# Substitutions in a minibinder against a Toshachvirinae AAA-ATPase

The site on this AAA-ATPase from Toshachvirinae posed a problem of mixed chemistry. Acidic and basic side chains lay beside aromatic and aliphatic surface and a glycine-rich loop, all facing a single 84-residue minibinder. All structures and binding changes described here were computed predictions, and none was confirmed by measurement.

Target sequence: MNNILDLAVPATETVTSVNILIHGDSGAGKTTFAGSGRDNGKNDLILAIEKGTVSAARSGSQANVLQINTWEELNQAIDAIVDDPDRFEWVVVDSITKLQDLIWDHILSEAVGRNPSRSRYKRELQEYGEAQARLSEVVERLNNSDANILWTALSDLEVDEQGNEFKMPSIHGRGGKQAAWVCAQMDTVIYLSVIEHNGRLHRRFQFNKTPEAYAKDRLQTFQKAQGDLTLAKLTDKIVGVGEEDNTNNETKEN

Starting binder: MPEKLKEYGLSEEEVKKLLIEVYKEFKKEYGDEDDIIRDFIKFELRFLLGNKQGDHDKTVSGYFDAEEIRELREEMKKIIEKVQ

Computed backbone of the complex, before any changes:
Amino acid sequence: MNNILDLAVPATETVTSVNILIHGDSGAGKTTFAGSGRDNGKNDLILAIEKGTVSAARSGSQANVLQINTWEELNQAIDAIVDDPDRFEWVVVDSITKLQDLIWDHILSEAVGRNPSRSRYKRELQEYGEAQARLSEVVERLNNSDANILWTALSDLEVDEQGNEFKMPSIHGRGGKQAAWVCAQMDTVIYLSVIEHNGRLHRRFQFNKTPEAYAKDRLQTFQKAQGDLTLAKLTDKIVGVGEEDNTNNETKEN
Amino acid sequence: MPEKLKEYGLSEEEVKKLLIEVYKEFKKEYGDEDDIIRDFIKFELRFLLGNKQGDHDKTVSGYFDAEEIRELREEMKKIIEKVQ
């Protein structure tokens, strides 16, 4: 092989994984969705990044849950996932909002360890750059792996140049550019909300940008909002699109 | 400042002081004041609220409505303009 271009393959022959982010307010049902994979979630891994957050197991899911309490534990989990990406159908990171909190806990603890007089409540400019770089590294390592990755996030309110308010994943850094970068790394970004219809509350999964919220769907799974969606149904839709177009359908899990 | 700051256990002076400190640290690196205010609200204010309320599963939009967040941003911009 004398030319790197000789490694090129037709797009129809590539094995691809999918990277999906779902965002919504607290209580919208993100964790319930994350635990609703095929076979009641039993083939899925949830990285629970929490300090006392409710697990998917309390909702009746059989998903495998790994509690992540430190930066070191996170990196060990990432190493294992990257080395064995077919072990789980989905790897869920619950949540990227809490991942930023975990990264900051690490940075501040290291800074205090180097200088005990250091304030734990004031962050320095170079530490913001480090926090952004560490988040980007985690997203890149997982999304560039052969594993299917589902990220969850809280939503936060943003304002566009015209003064219109809309929901975006709650990811801080560079005045909103870090959130935009994270979303750009995803095949699909879903906005999950609770709506009222005829006096009853329903969940709504949006796959396209609206005036209300950021969303996108490069996988072209659904043309309109879904009211009763599970990760299992989303998975079937993704696999079904591939099977209709290719008799030798392959996924990262093959 | 929205009356809910006091309701959630934060003083306006506490928030103003922290905002000024963050602005002075970041003004050379950020393109404009709106970017500093966005990051302040998303992280610093969220952190203060989470500590006071014992709940880190909320963003600022879980405590304040859109009008109140717009008011916060306007007041923060005025504070920053006064220290320029």

In the starting model, binder helix 2 lay against target L125 and Y128. Helix 3 met the target's 173–175 loop, W104 and H172, and formed salt bridges with D101, R123 and E158. The following binder loop reached target K98 and residues 154–156, and helix 4 touched L157. Each round tested one or more binder substitutions against the best design so far, the incumbent.

## Round 1: G62E

G62E ranked better than the starting design and became the incumbent. The glycine, in the loop after helix 3, had made no persistent contact. The glutamate lay against target D25 and S26 and hydrogen-bonded to both the side chain and backbone of S26. These bonds plausibly outweighed the like charge of D25. Elsewhere, binder D39 gained a hydrogen bond to target H172, and binder R38 and A66 reached V159 and E165, while binder I69 left L157.

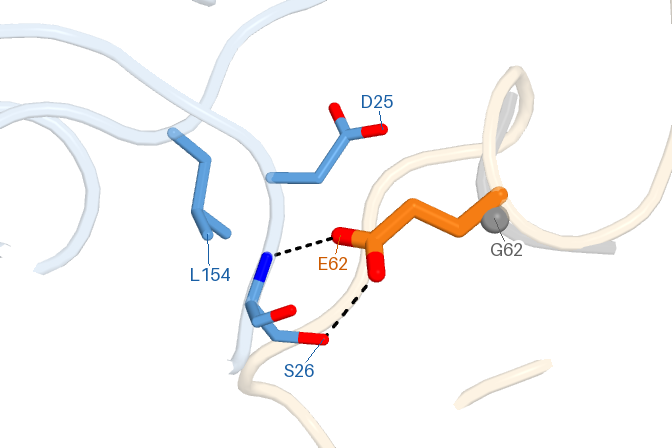
G62E near target D25, S26 and L154, with the old side chain gray, the new one orange and target residues blue. Each close-up shows one of several predicted models, with close polar atoms joined by dashes; the text follows the consensus of the predictions, so the two can differ.

## Round 2: S61D

The predicted effect of S61D was strongly negative, and it was discarded. The loop serine had hydrogen-bonded to target D156 and rested against D156 and L157. The variant could not be placed reliably on the target. A likely reason was that aspartate replaced a hydroxyl donor with a negative charge directly beside another carboxylate.

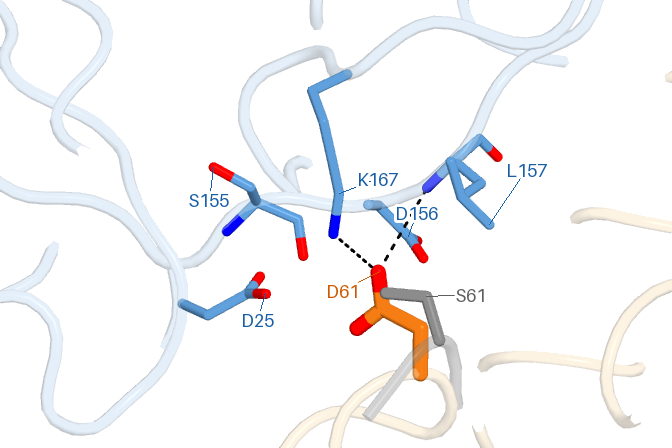
S61D with target D25, S155, D156, L157 and K167.

## Round 3: F40M

F40M was computed to be essentially neutral, so the incumbent stood. In helix 3, the phenylalanine had contacted target Y128 and H172, whereas methionine kept only Y128. A flexible hydrophobic side chain apparently served about as well as the ring.

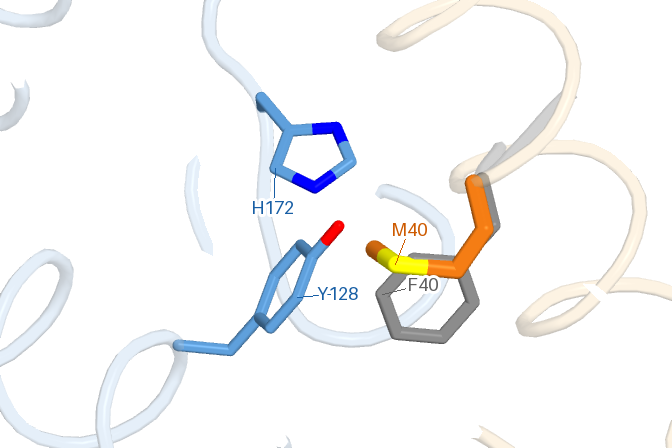
F40M with target Y128 and H172.

## Round 4: D39N

D39N ranked far worse and was not kept. This helix 3 aspartate had hydrogen-bonded to target H172 and the backbone of G173 and G175, despite lying near acidic E158. With asparagine, the model gave no dependable binding geometry. Asparagine is similar in size but uncharged and replaces an acceptor oxygen with a donor group, which suggests that the target loop's backbone amides favored a full carboxylate.

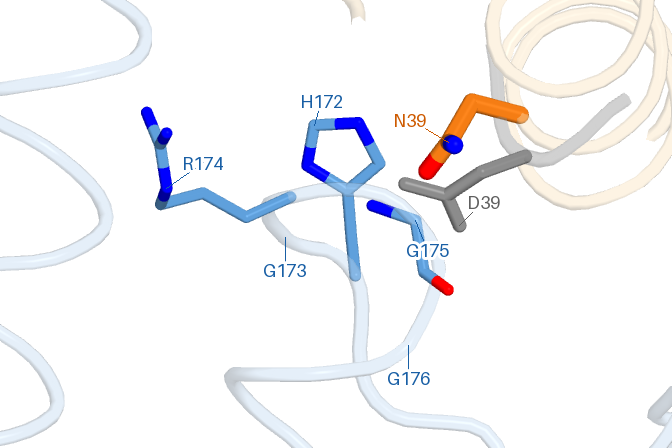
D39N with target H172, G173, R174, G175 and G176.

## Round 5: I36E + E44Q + R46N + E62Q

This combination was computed to be highly unfavorable and was rejected. Binder I36 had only grazed target R174 and G175. Binder E44, however, had paired with R123 and hydrogen-bonded to Y128, R46 had paired with D101, and E62 had bonded to S26. The variant's placement was uncertain. Neutralizing the salt-bridging residues was a plausible cause, although no single substitution could be blamed.

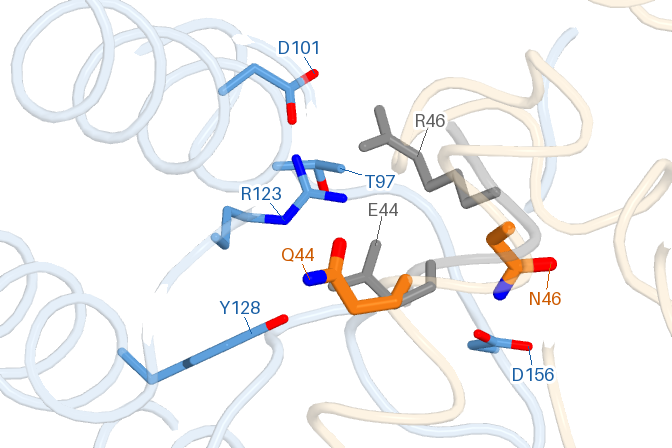
E44Q and R46N, overlaid on the incumbent's pose, with target T97, D101, R123, Y128 and D156.

## Round 6: E62R

With E62R, the design ranked far worse, and glutamate was retained. Arginine might have been expected to complement target D25, yet no credible complex emerged. Its side chain is bulkier and cannot accept hydrogen bonds as the glutamate could from target S26. Size and bonding geometry therefore seemed to matter more here than the neighboring charge.

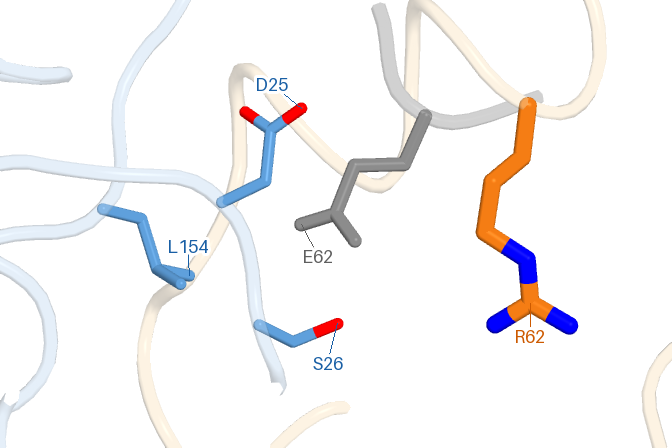
E62R, overlaid on the incumbent's pose, with target D25, S26 and L154.

## Round 7: K42E + E62D

K42E + E62D had a negative predicted effect and was set aside. In helix 3, K42 had touched target D156, bonded to the L157 backbone and formed a salt bridge with E158. Glutamate made no lasting contact with this acidic strand. The shorter D62 lost the bonds to target S26 but stayed near the like charge of D25. Either change could have contributed, and small contact gains at binder S61 and I69 evidently did not compensate.

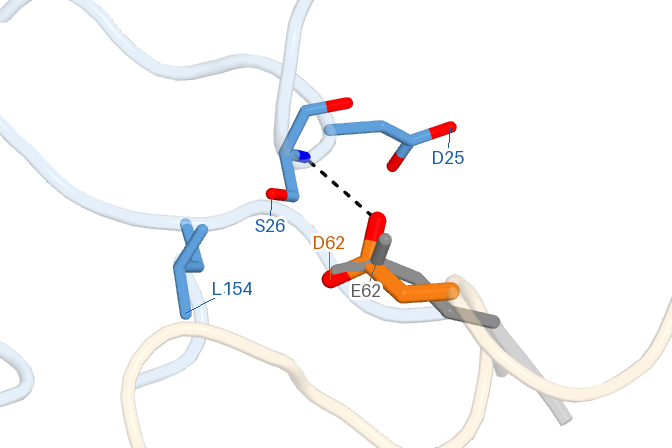
E62D with target D25, S26 and L154.

## Round 8: H56E + S61K

The pair H56E + S61K ranked far below the incumbent and was dropped. Binder H56 had made only marginal contact with target K98, while S61 had bonded to D156. Both new charges looked complementary to those neighbors, but the binder's position could no longer be predicted with confidence. Together with S61D, this hinted that position 61 needed a small polar side chain, although H56E was not tested separately.

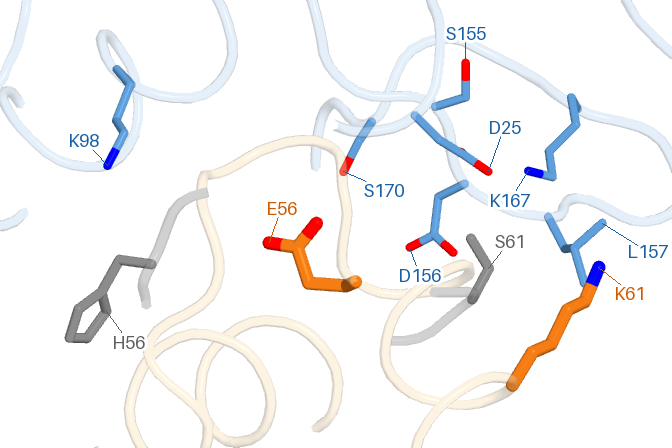
S61K and H56E, overlaid on the incumbent's pose, with target D25, K98, S155, D156, L157, K167 and S170.

## Round 9: R46A + E62R

R46A + E62R was computed to be strongly unfavorable, leaving the incumbent unchanged. Alanine could not preserve the salt bridge from binder R46 to target D101, and arginine displaced the glutamate that had bonded to S26. No reliable complex was obtained. Because E62R alone had behaved the same way, the cost of R46A remained unknown.

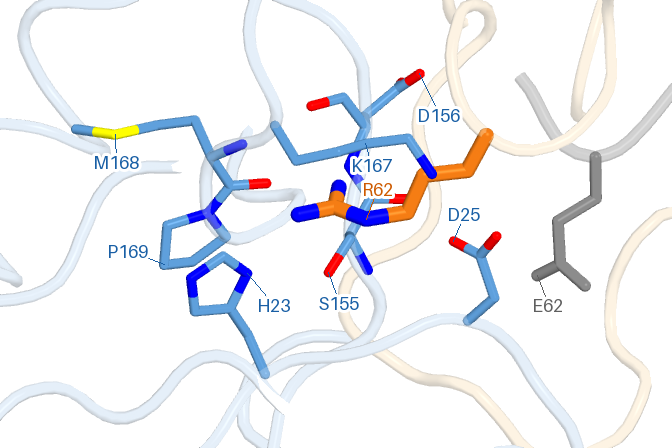
E62R, overlaid on the incumbent's pose, with target H23, D25, S155, D156, K167, M168 and P169.

## Round 10: D57G + E62D + D65L + A66Q

These substitutions together ranked far worse and were not adopted. Binder D57 had paired with target K98, albeit near acidic E50, and E62 had bonded to S26. Binder D65 had no persistent partner, and A66 in helix 4 had touched target E165. The variant lacked a well-defined binding mode. Since a complex had survived E62D in round 7, the lost K98 pairing or an altered loop shape may have added to the damage.

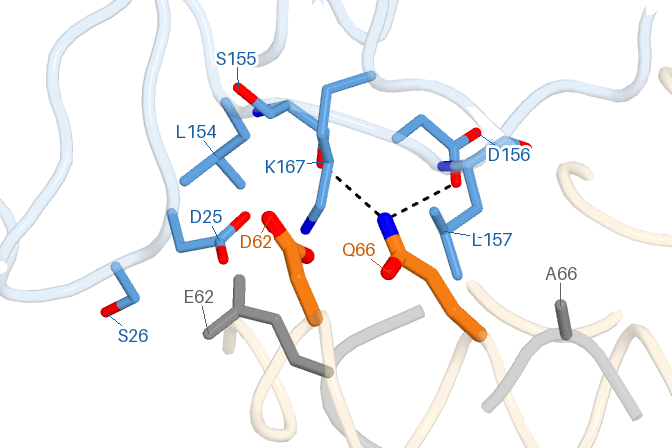
E62D and A66Q with target D25, S26, L154, S155, D156, L157 and K167.

## Round 11: F40Q + E44I + R46Q + F47I

The predicted effect of this helix 3 set was strongly negative, and it was abandoned. Binder F40 had contacted target Y128 and H172, and F47 had contacted D101 and R123. Binder E44 and R46 had supplied the salt bridges to R123 and D101. The model could not settle on a placement. As in round 5, both charges were removed, which was consistent with their importance, but the simultaneous loss of the rings prevented firm attribution.

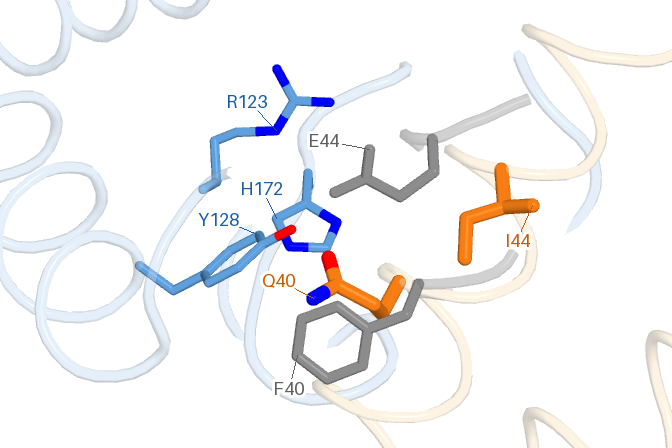
F40Q and E44I, overlaid on the incumbent's pose, with target R123, Y128 and H172.

## Round 12: E25L + K42N + H56D + A66R

This variant ranked better and became the incumbent. Binder E25 in helix 2 had by then no stable contact, whereas leucine settled against target L125 and Y128. N42 gave up the lysine's salt bridge but hydrogen-bonded to target E158, stayed against D156 and bonded through its backbone to H172. D56 turned a marginal contact with target K98 into a salt bridge. R66 extended the alanine's contact with target E165 into a salt bridge and backbone hydrogen bond, and also reached L157.

Binder D39 meanwhile traded its bonds to target H172 and G173 for one to the R174 backbone. The added hydrophobic contact and charge pairs offered a reasonable explanation for the gain, but their individual shares were unresolved.

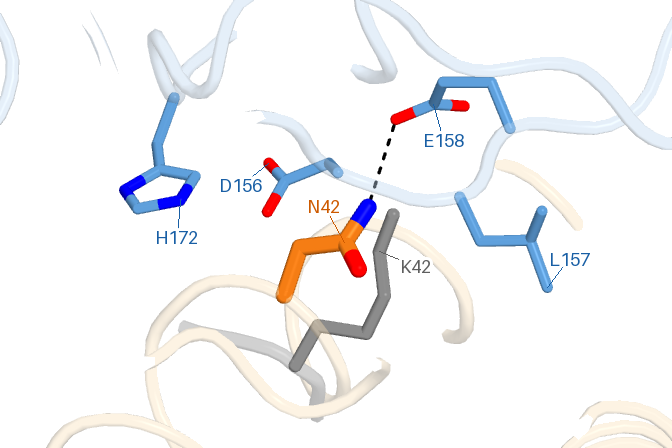
K42N with target D156, L157, E158 and H172.

## Round 13: F26Q + F47L

F26Q + F47L was computed to be favorable and was carried forward as the incumbent. Binder F26 in helix 2 had lain against target L125 and Y128, while glutamine only brushed Y128. Binder F47 had most recently contacted target Y121, while leucine lightly touched D101 and R123. Binder R66 also lost its hydrogen bond to the E165 backbone. The contacts did not explain the improvement.

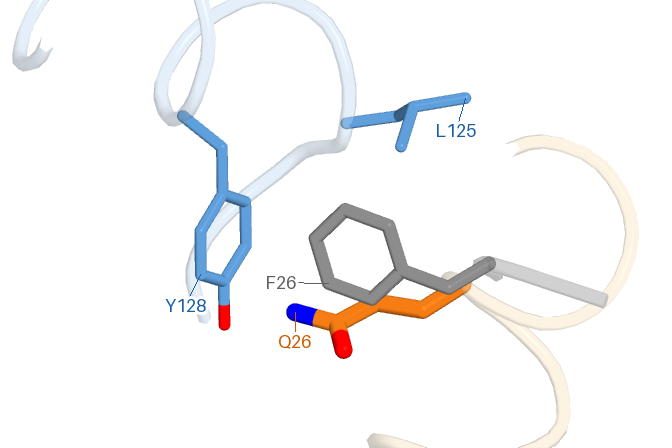
F26Q with target L125 and Y128.

## Round 14: Q26F + F43M + L47Y + E62G

This set ranked far worse, and the incumbent was kept. It placed rings at the lightly engaged positions 26 and 47, removed the bonds from E62 to target S26, and replaced F43, which had sat against target W104, R123 and H172. No trustworthy pose resulted. F26 and G62 had both been present in the starting complex, so suspicion fell more on F43M or L47Y, although neither was isolated.

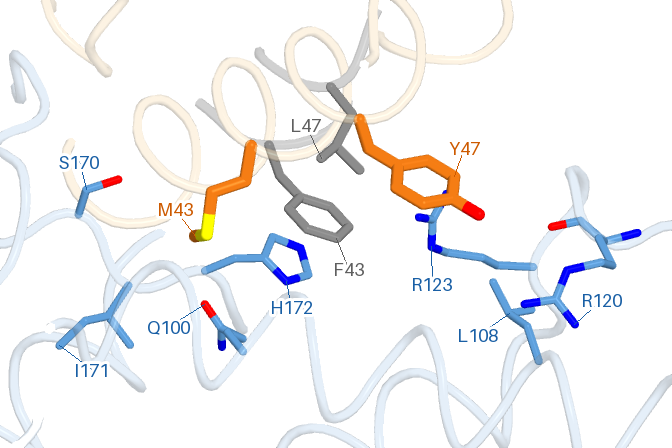
F43M and L47Y, overlaid on the incumbent's pose, with target Q100, L108, R120, R123, S170, I171 and H172.

## Round 15: F43Y + E62K

For F43Y + E62K, the predicted effect was strongly negative, and neither substitution was retained. Tyrosine added a hydroxyl to the ring that had lain against target W104, R123 and H172, and lysine reversed the charge that had faced S26. The binding mode became uncertain. By analogy with E62R, the lysine alone might have accounted for this, leaving tolerance for Y43 unresolved.

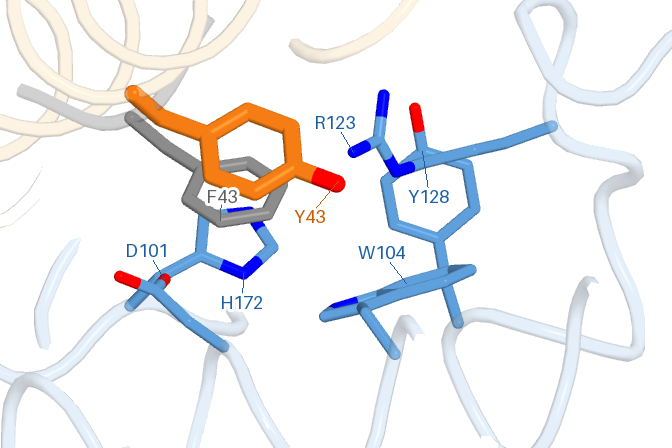
F43Y, overlaid on the incumbent's pose, with target D101, W104, R123, Y128 and H172.

## The final design

The best design overall came from round 13 and carried E25L + F26Q + K42N + F47L + H56D + E62 in place of G62 + A66R. It ranked far better than the start, and its interface was predicted with confidence.

Final binder: MPEKLKEYGLSEEEVKKLLIEVYKLQKKEYGDEDDIIRDFINFELRLLLGNKQGDDDKTVSEYFDREEIRELREEMKKIIEKVQ

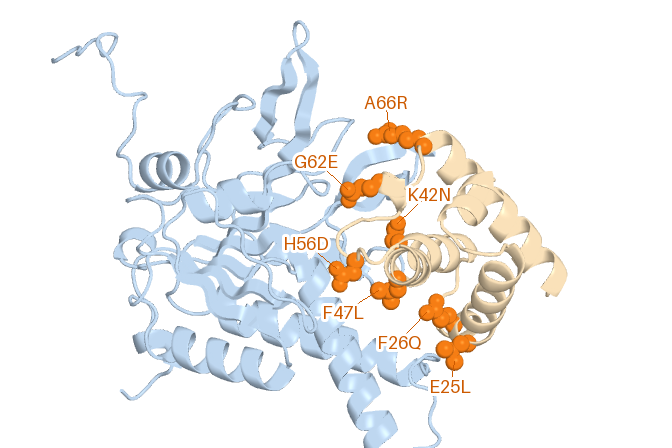
The final complex, with the target pale blue, the binder pale orange and side chains that differ from the start as orange spheres.

## What the predictions favored

Single substitutions gave the clearest guidance. The predictions favored aspartate at binder position 39 against the target's glycine-rich loop, serine at 61 beside target D156, and glutamate at 62, long enough to reach target S26. Position 40 accepted either phenylalanine or methionine.

Support for the remaining positions came from combined substitutions and modelled contacts. The favored design placed binder F43 against target W104, R123 and H172, and binder L25 against L125. It matched target R123 with E44, D101 with R46, K98 with D56 and D57, and E165 with R66, R70 and R73. Neutral N42 served beside target E158, and neither position 26 nor 47 needed a ring.

The predictions argued against an amide at 39, an acid at 61 and arginine at 62. Less directly, they disfavored lysine at 61 or 62, aspartate at 62, an acid at 42, replacement of F43 and removal of the charges at 44 and 46. Charge pairing alone was an incomplete guide, since the favored carboxylates at 39 and 62 were both modelled near target acids while making hydrogen bonds to the target backbone.